Changing a nanobody against a Streptomyces DUF6082 protein

The target is a DUF6082 family protein from Streptomyces, or possibly one domain of it: MELDETALRRTSLAHQQRMHWELLTRALDDPSLAEVMDPYDKGIPAERRRQFIYANAWYVYLYHVHQAGLVSRDELYAALREYFQSPIFREYWEASRHMRASLDADSAEARMGRMVDGLVEDIDAADTDEWWVVGTPPSD

The starting binder is a nanobody, numbered sequentially along its chain: QVQLVESGGGLVQAEGSLRLSCLVSGDNFDYYIKGWYRQAPGKQREFVARIYAYSSTKYADSVRGRFTISKDNSKKTLYLQMGSLQPEDTAVYYCRLRYYRSYWGQGTQVTVSS

All structures and effects on binding described here are computed, and none is measured.

The first candidate carries R98->D/S102->G, both in the binder's CDR3. R98 hydrogen-bonds to the target's I123 backbone but lies near the like-charged R90, while S102 grazes the target's D127. Predicted affinity is much lower, and the starting design remains the template. The model cannot place this binder reliably. Aspartate might suit R90, but it may also be repelled by the target's nearby D124.

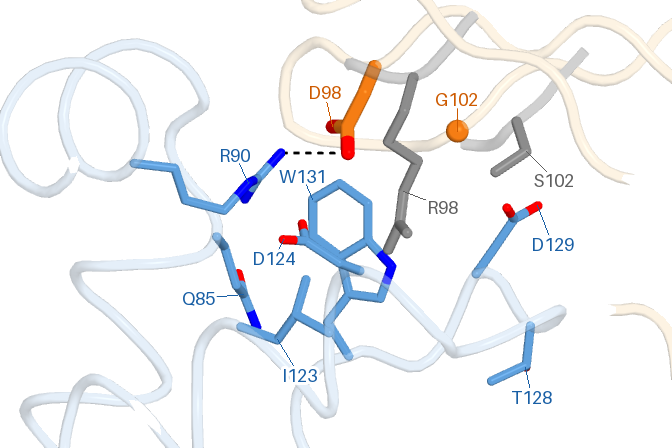
R98->D/S102->G near the target's R90, I123 and D124, with old side chains gray, new ones orange and target residues blue. Each close-up shows one of several predicted models, with close polar atoms joined by dashes; the text counts only contacts that most of the models share.

R98->L/Y99->M replaces the same arginine along with Y99, which rests on the target's P87 and hydrogen-bonds through its backbone to R90. The modelled interaction gets far weaker, with no dependable pose. Leucine has no polar group to offer, and methionine lacks a flat face to lay against proline, so either could be responsible.

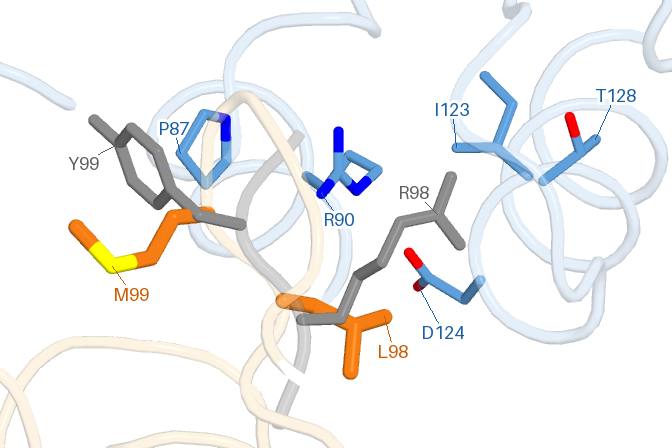
R98->L/Y99->M beside the target's P87, R90 and I123.

In A53->P/S102->G, the CDR2 alanine only brushes the target's R48 and E91, and S102 has just its light contact with D127. This pair is expected to enhance affinity and becomes the template. P53 packs against E91, while G102 makes no lasting contact. The binder's Y37 and Y100 gain packing on A125 and S86, respectively, although some contacts go, including the salt bridge from its R96 to D124. Proline may stiffen CDR2 in a useful shape, but its contribution is not isolated.

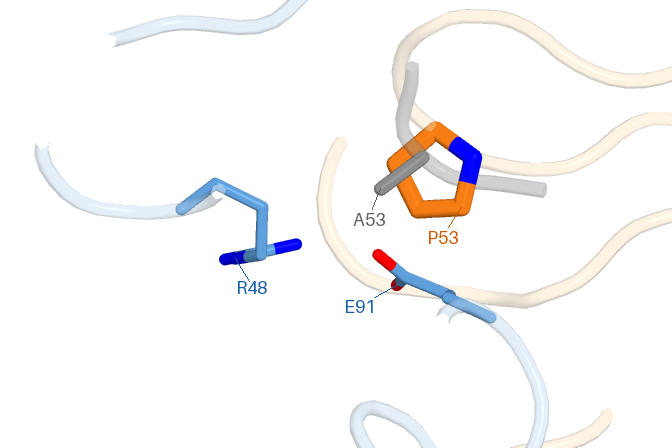
A53->P with the target's R48 and E91.

Next comes S56->D/Y99->N. S56, in CDR2, skims the target's E94 and A95, and Y99 still covers P87. By the model, the candidate is much less likely to bind, and its placement is uncertain. The changes bring an acid near E94 and again remove the ring from P87, both plausible costs.

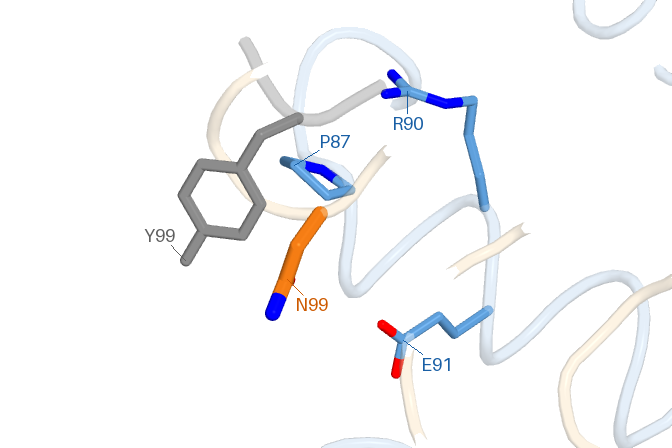
Y99->N among the target's P87, R90 and E91.

R96->L/Y99->F alters two CDR3 residues: R96, which hydrogen-bonds to the target's backbone at D124 and A126, and the tyrosine on P87. The combination is computed to be strongly unfavorable, and no convincing complex forms. Since phenylalanine keeps the ring, suspicion falls on leucine's inability to replace the arginine's hydrogen bonds, though the tyrosine hydroxyl could also matter.

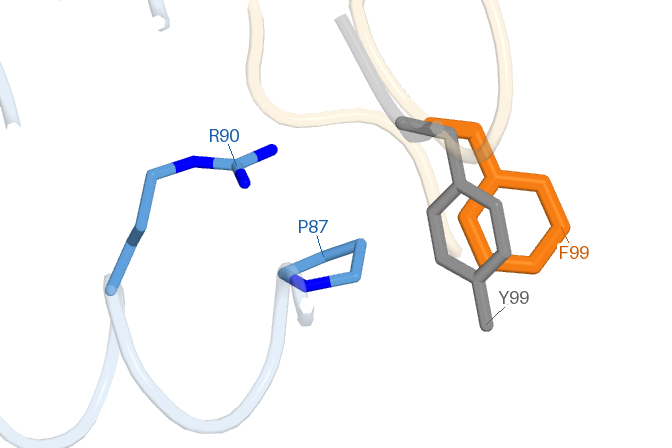
Y99->F, laid onto the template's pose, with the target's P87 and R90.

Y31->F/K58->R/R98->N spans the binder. Y31, in CDR1, has no stable contact. K58, in CDR2, forms a salt bridge with the target's E121 near the positive R97, and R98 packs on I123 and bonds to its backbone, still close to R90. Predicted affinity is higher, and all three changes enter the template. F31 grazes E91, R58 lies against E94 and R97, and N98 keeps the I123 hydrogen bond. In the binder's framework, Y37 gains contacts with D124 and A125, and R45 pairs with D127. Asparagine probably helps by preserving the bond without repelling R90.

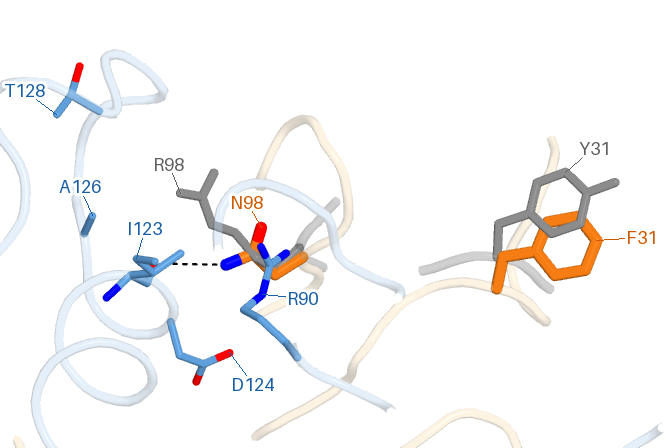
R98->N/Y31->F with the target's R90, I123 and D124.

R58->K/N98->R restores two original residues, giving up the packing of R58 on the target's E94 and R97 and replacing the neutral partner of I123. The modelled interaction gets much weaker. K58 regains its E121 salt bridge and R98 bonds to the I123 and A126 backbone, but the binder's Y37 and R96 lose contacts along that same stretch. Because F31 is still present, the previous gain seems to depend on R58, N98 or both.

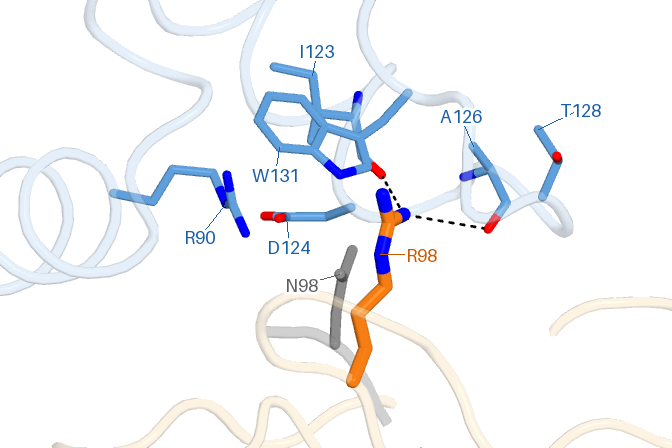
N98->R near the target's R90, I123 and A126.

Y100->Q/G102->D changes the CDR3 tyrosine that packs on the target's P87 and the glycine whose backbone now bonds to D129. A large drop in affinity is predicted, with no trustworthy pose. Glutamine offers less surface for packing, and aspartate would face an already acidic loop.

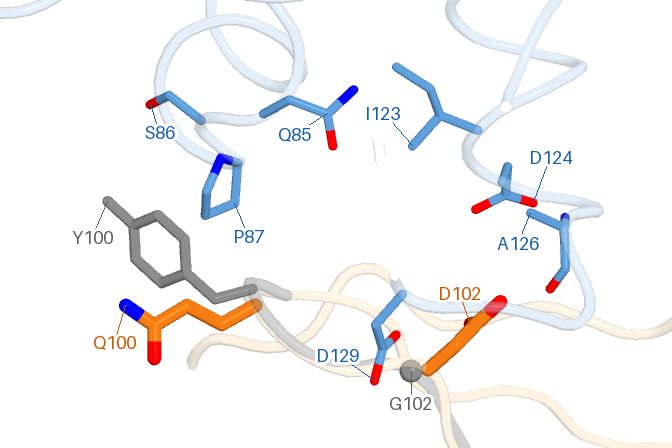
Y100->Q/G102->D, laid onto the template's pose, with the target's P87 and D129.

With R58->S/Y100->D, short side chains replace the arginine on the target's E94 and R97 and the tyrosine on P87. This candidate is far less likely to bind, according to the model, which finds no settled position for it. Both replacements are probably too small to maintain the packing.

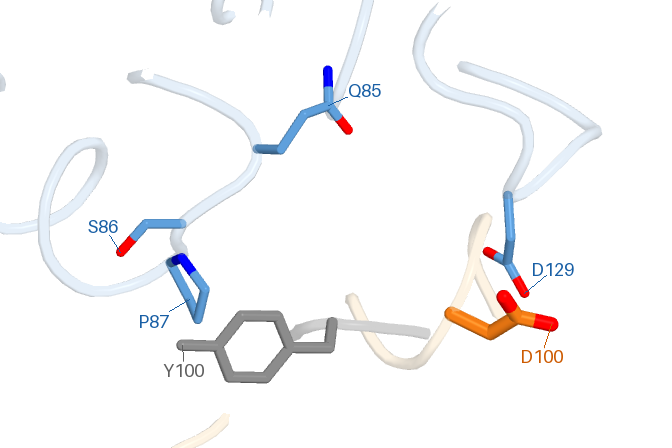
Y100->D, laid onto the template's pose, near the target's Q85, S86 and P87.

Y52->Q/Y54->F/Y100->L exchanges three tyrosines. In CDR2, Y52 packs on the target's E91 and E94, and Y54 on I44 and P45; Y100 lies on P87. Together the changes are expected to reduce affinity sharply, and the pose is unresolved. The causes cannot be separated, but every candidate so far that removes the ring at 100 has fared badly.

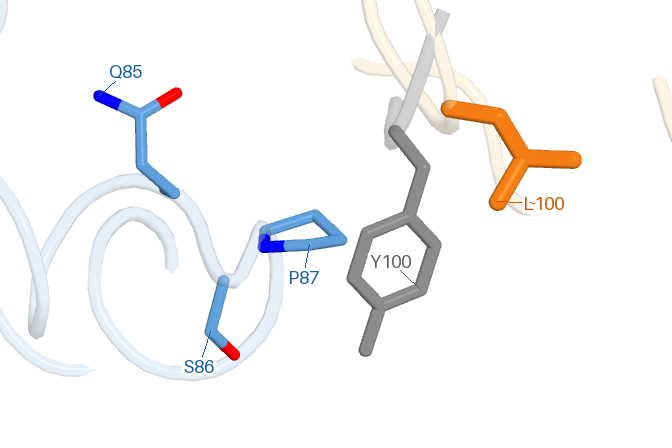
Y100->L, laid onto the template's pose, beside the target's Q85, S86 and P87.

In I33->E/R58->Y, the CDR1 isoleucine lightly touches the target's P87, R90, E91 and D124, and R58 rests on E94 and R97. Predicted affinity falls steeply. E33 forms a salt bridge with R90 but also sits near the negative D124, and Y58 keeps only the E94 packing. The binder's N98 loses its I123 bond, and Y54 leaves I44. The new ion pair apparently cannot offset the repulsion and lost contacts.

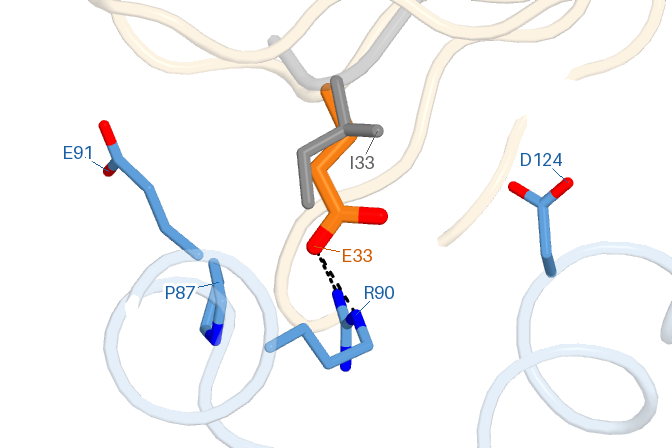
I33->E among the target's P87, R90, E91 and D124.

F31->K/S56->P replaces two residues at the margins of contact, F31 near the target's E91 and S56 near E94. The modelled interaction gets stronger, making this the new template. P56 packs on E94, the binder's S55 bonds to the E91 backbone, and I33 settles onto P87 and R90. Proline may help shape CDR2 against the target's helix. K31 has no persistent contact, though its charge could complement the acidic surface from a distance.

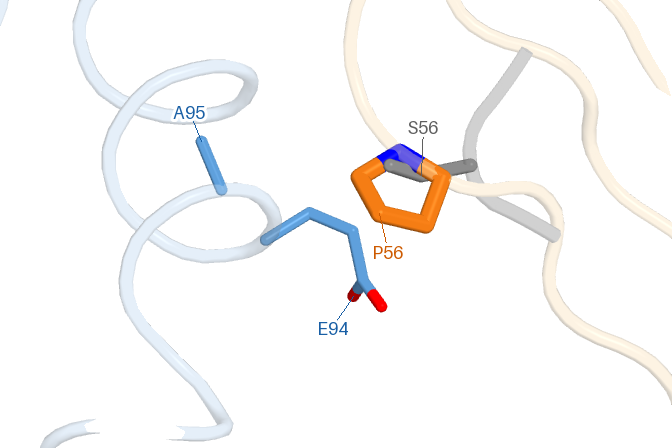
S56->P beside the target's E94 and A95.

R50->N/R96->N/G102->N puts asparagine at three sites. R50, in CDR2, forms salt bridges with the target's E121 and D124, R96 bonds to the I123, D124 and A126 backbone, and G102 bonds to D129. The result is computed to be highly unfavorable. N50 and N96 scarcely reach D124, while N102 bonds to the A126 backbone. The binder's R58 picks up a D124 salt bridge, but this seems a poor substitute for the reach and charge of the lost arginines.

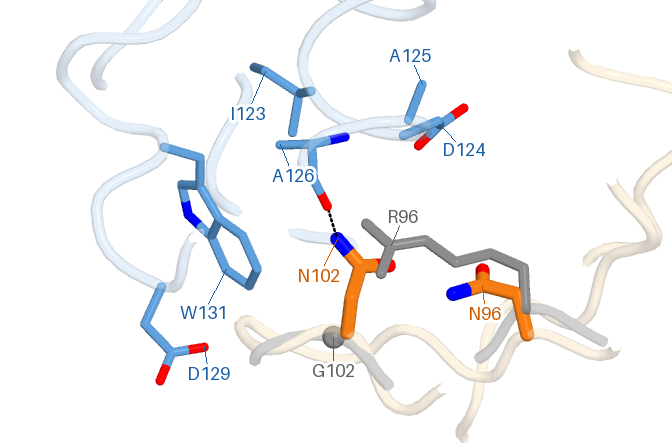
G102->N/R96->N with the target's I123, D124, A126 and D129.

R50->Y/S55->R replaces the arginine paired with the target's E121 and D124, along with the CDR2 serine that bonds to the E91 backbone and packs on E94 and A95. Binding is predicted to be much less likely, and no reliable pose emerges. Tyrosine cannot supply the salt bridges, and arginine may be too bulky so close to the helix.

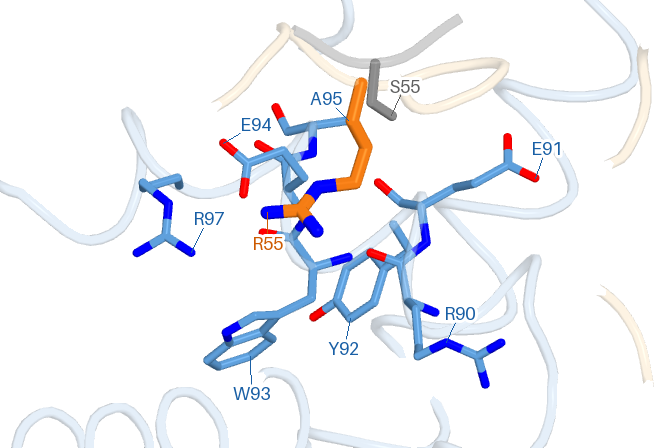
S55->R, laid onto the template's pose, near the target's E91, E94 and A95.

S55->A/G102->P removes the hydroxyl of that serine beside the target's E91 and constrains the glycine bonded to D129. Predicted affinity is lower, though the loss is less severe than the others. A55 packs on the helix and bonds to E91 through its own backbone. P102 packs on D127, T128 and D129 but has no backbone NH to donate, and the binder's Y37 trades its hold on the D124 side chain and A125 backbone for a bond to the D124 backbone. The added packing may not repay these disturbances.

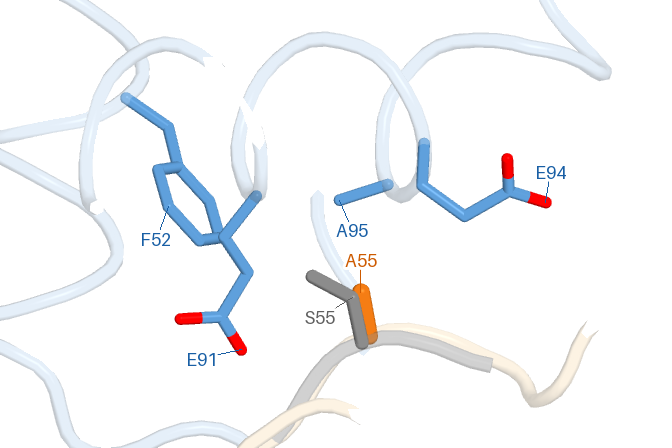
S55->A with the target's F52, E91, E94 and A95.

R50->P/Y54->H changes the partner of the target's E121 and D124 and the tyrosine lying on I44, P45 and R48. The modelled interaction becomes far weaker, leaving the pose undetermined. Proline removes the charge and may distort the strand, while histidine offers a smaller, more polar ring.

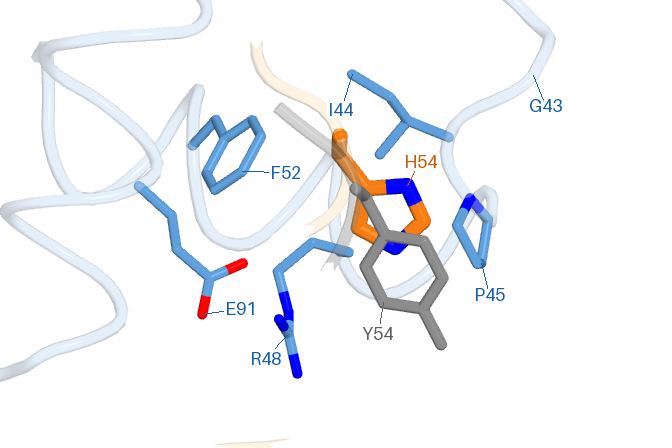
Y54->H, laid onto the template's pose, near the target's I44, P45 and R48.

The best design is the template established by F31->K/S56->P. It differs from the start by Y31->K/A53->P/S56->P/K58->R/R98->N/S102->G, with much higher predicted affinity and a confidently modelled interface.

Its sequence is: QVQLVESGGGLVQAEGSLRLSCLVSGDNFDKYIKGWYRQAPGKQREFVARIYPYSPTRYADSVRGRFTISKDNSKKTLYLQMGSLQPEDTAVYYCRLNYYRGYWGQGTQVTVSS

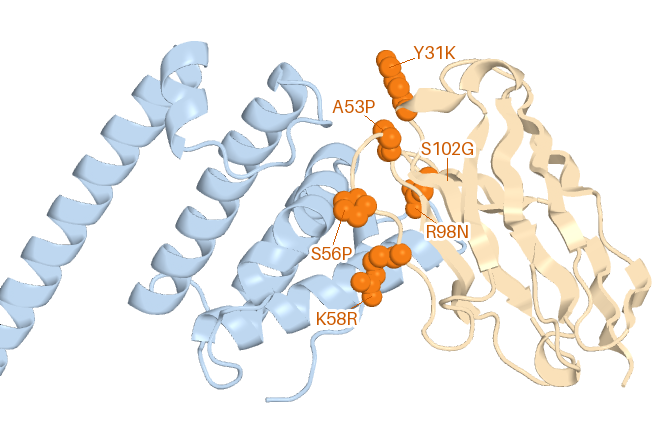
The final complex, with the target pale blue, the binder pale orange and side chains that differ from the start as orange spheres.

The predictions favor a binder that meets the target's acidic stretch from E121 to D129 with long, positive side chains and hydrogen-bond donors. R50 pairs with E121 and D124, R96 bonds to the target's backbone, and R45 and R101 pair with D127 and D129, supported by Y37, W104 and a glycine at 102. Near the target's positive R90, the preference is for a neutral polar residue at 98 and a nonpolar one at 33. Tyrosines at 99 and 100 cover P87, and Y54 covers I44, P45 and R48. Along the target's helix from E91 to R97, the model favors Y52, prolines at 53 and 56, a small serine at 55 and arginine at 58.

Since the changes come in groups, these preferences are inferences. The predictions argue against adding acids near the target's carboxylates, removing R50 or R96, and replacing the tyrosines on P87. They also show that an extra salt bridge can accompany weaker modelled binding when the contacts around it are lost.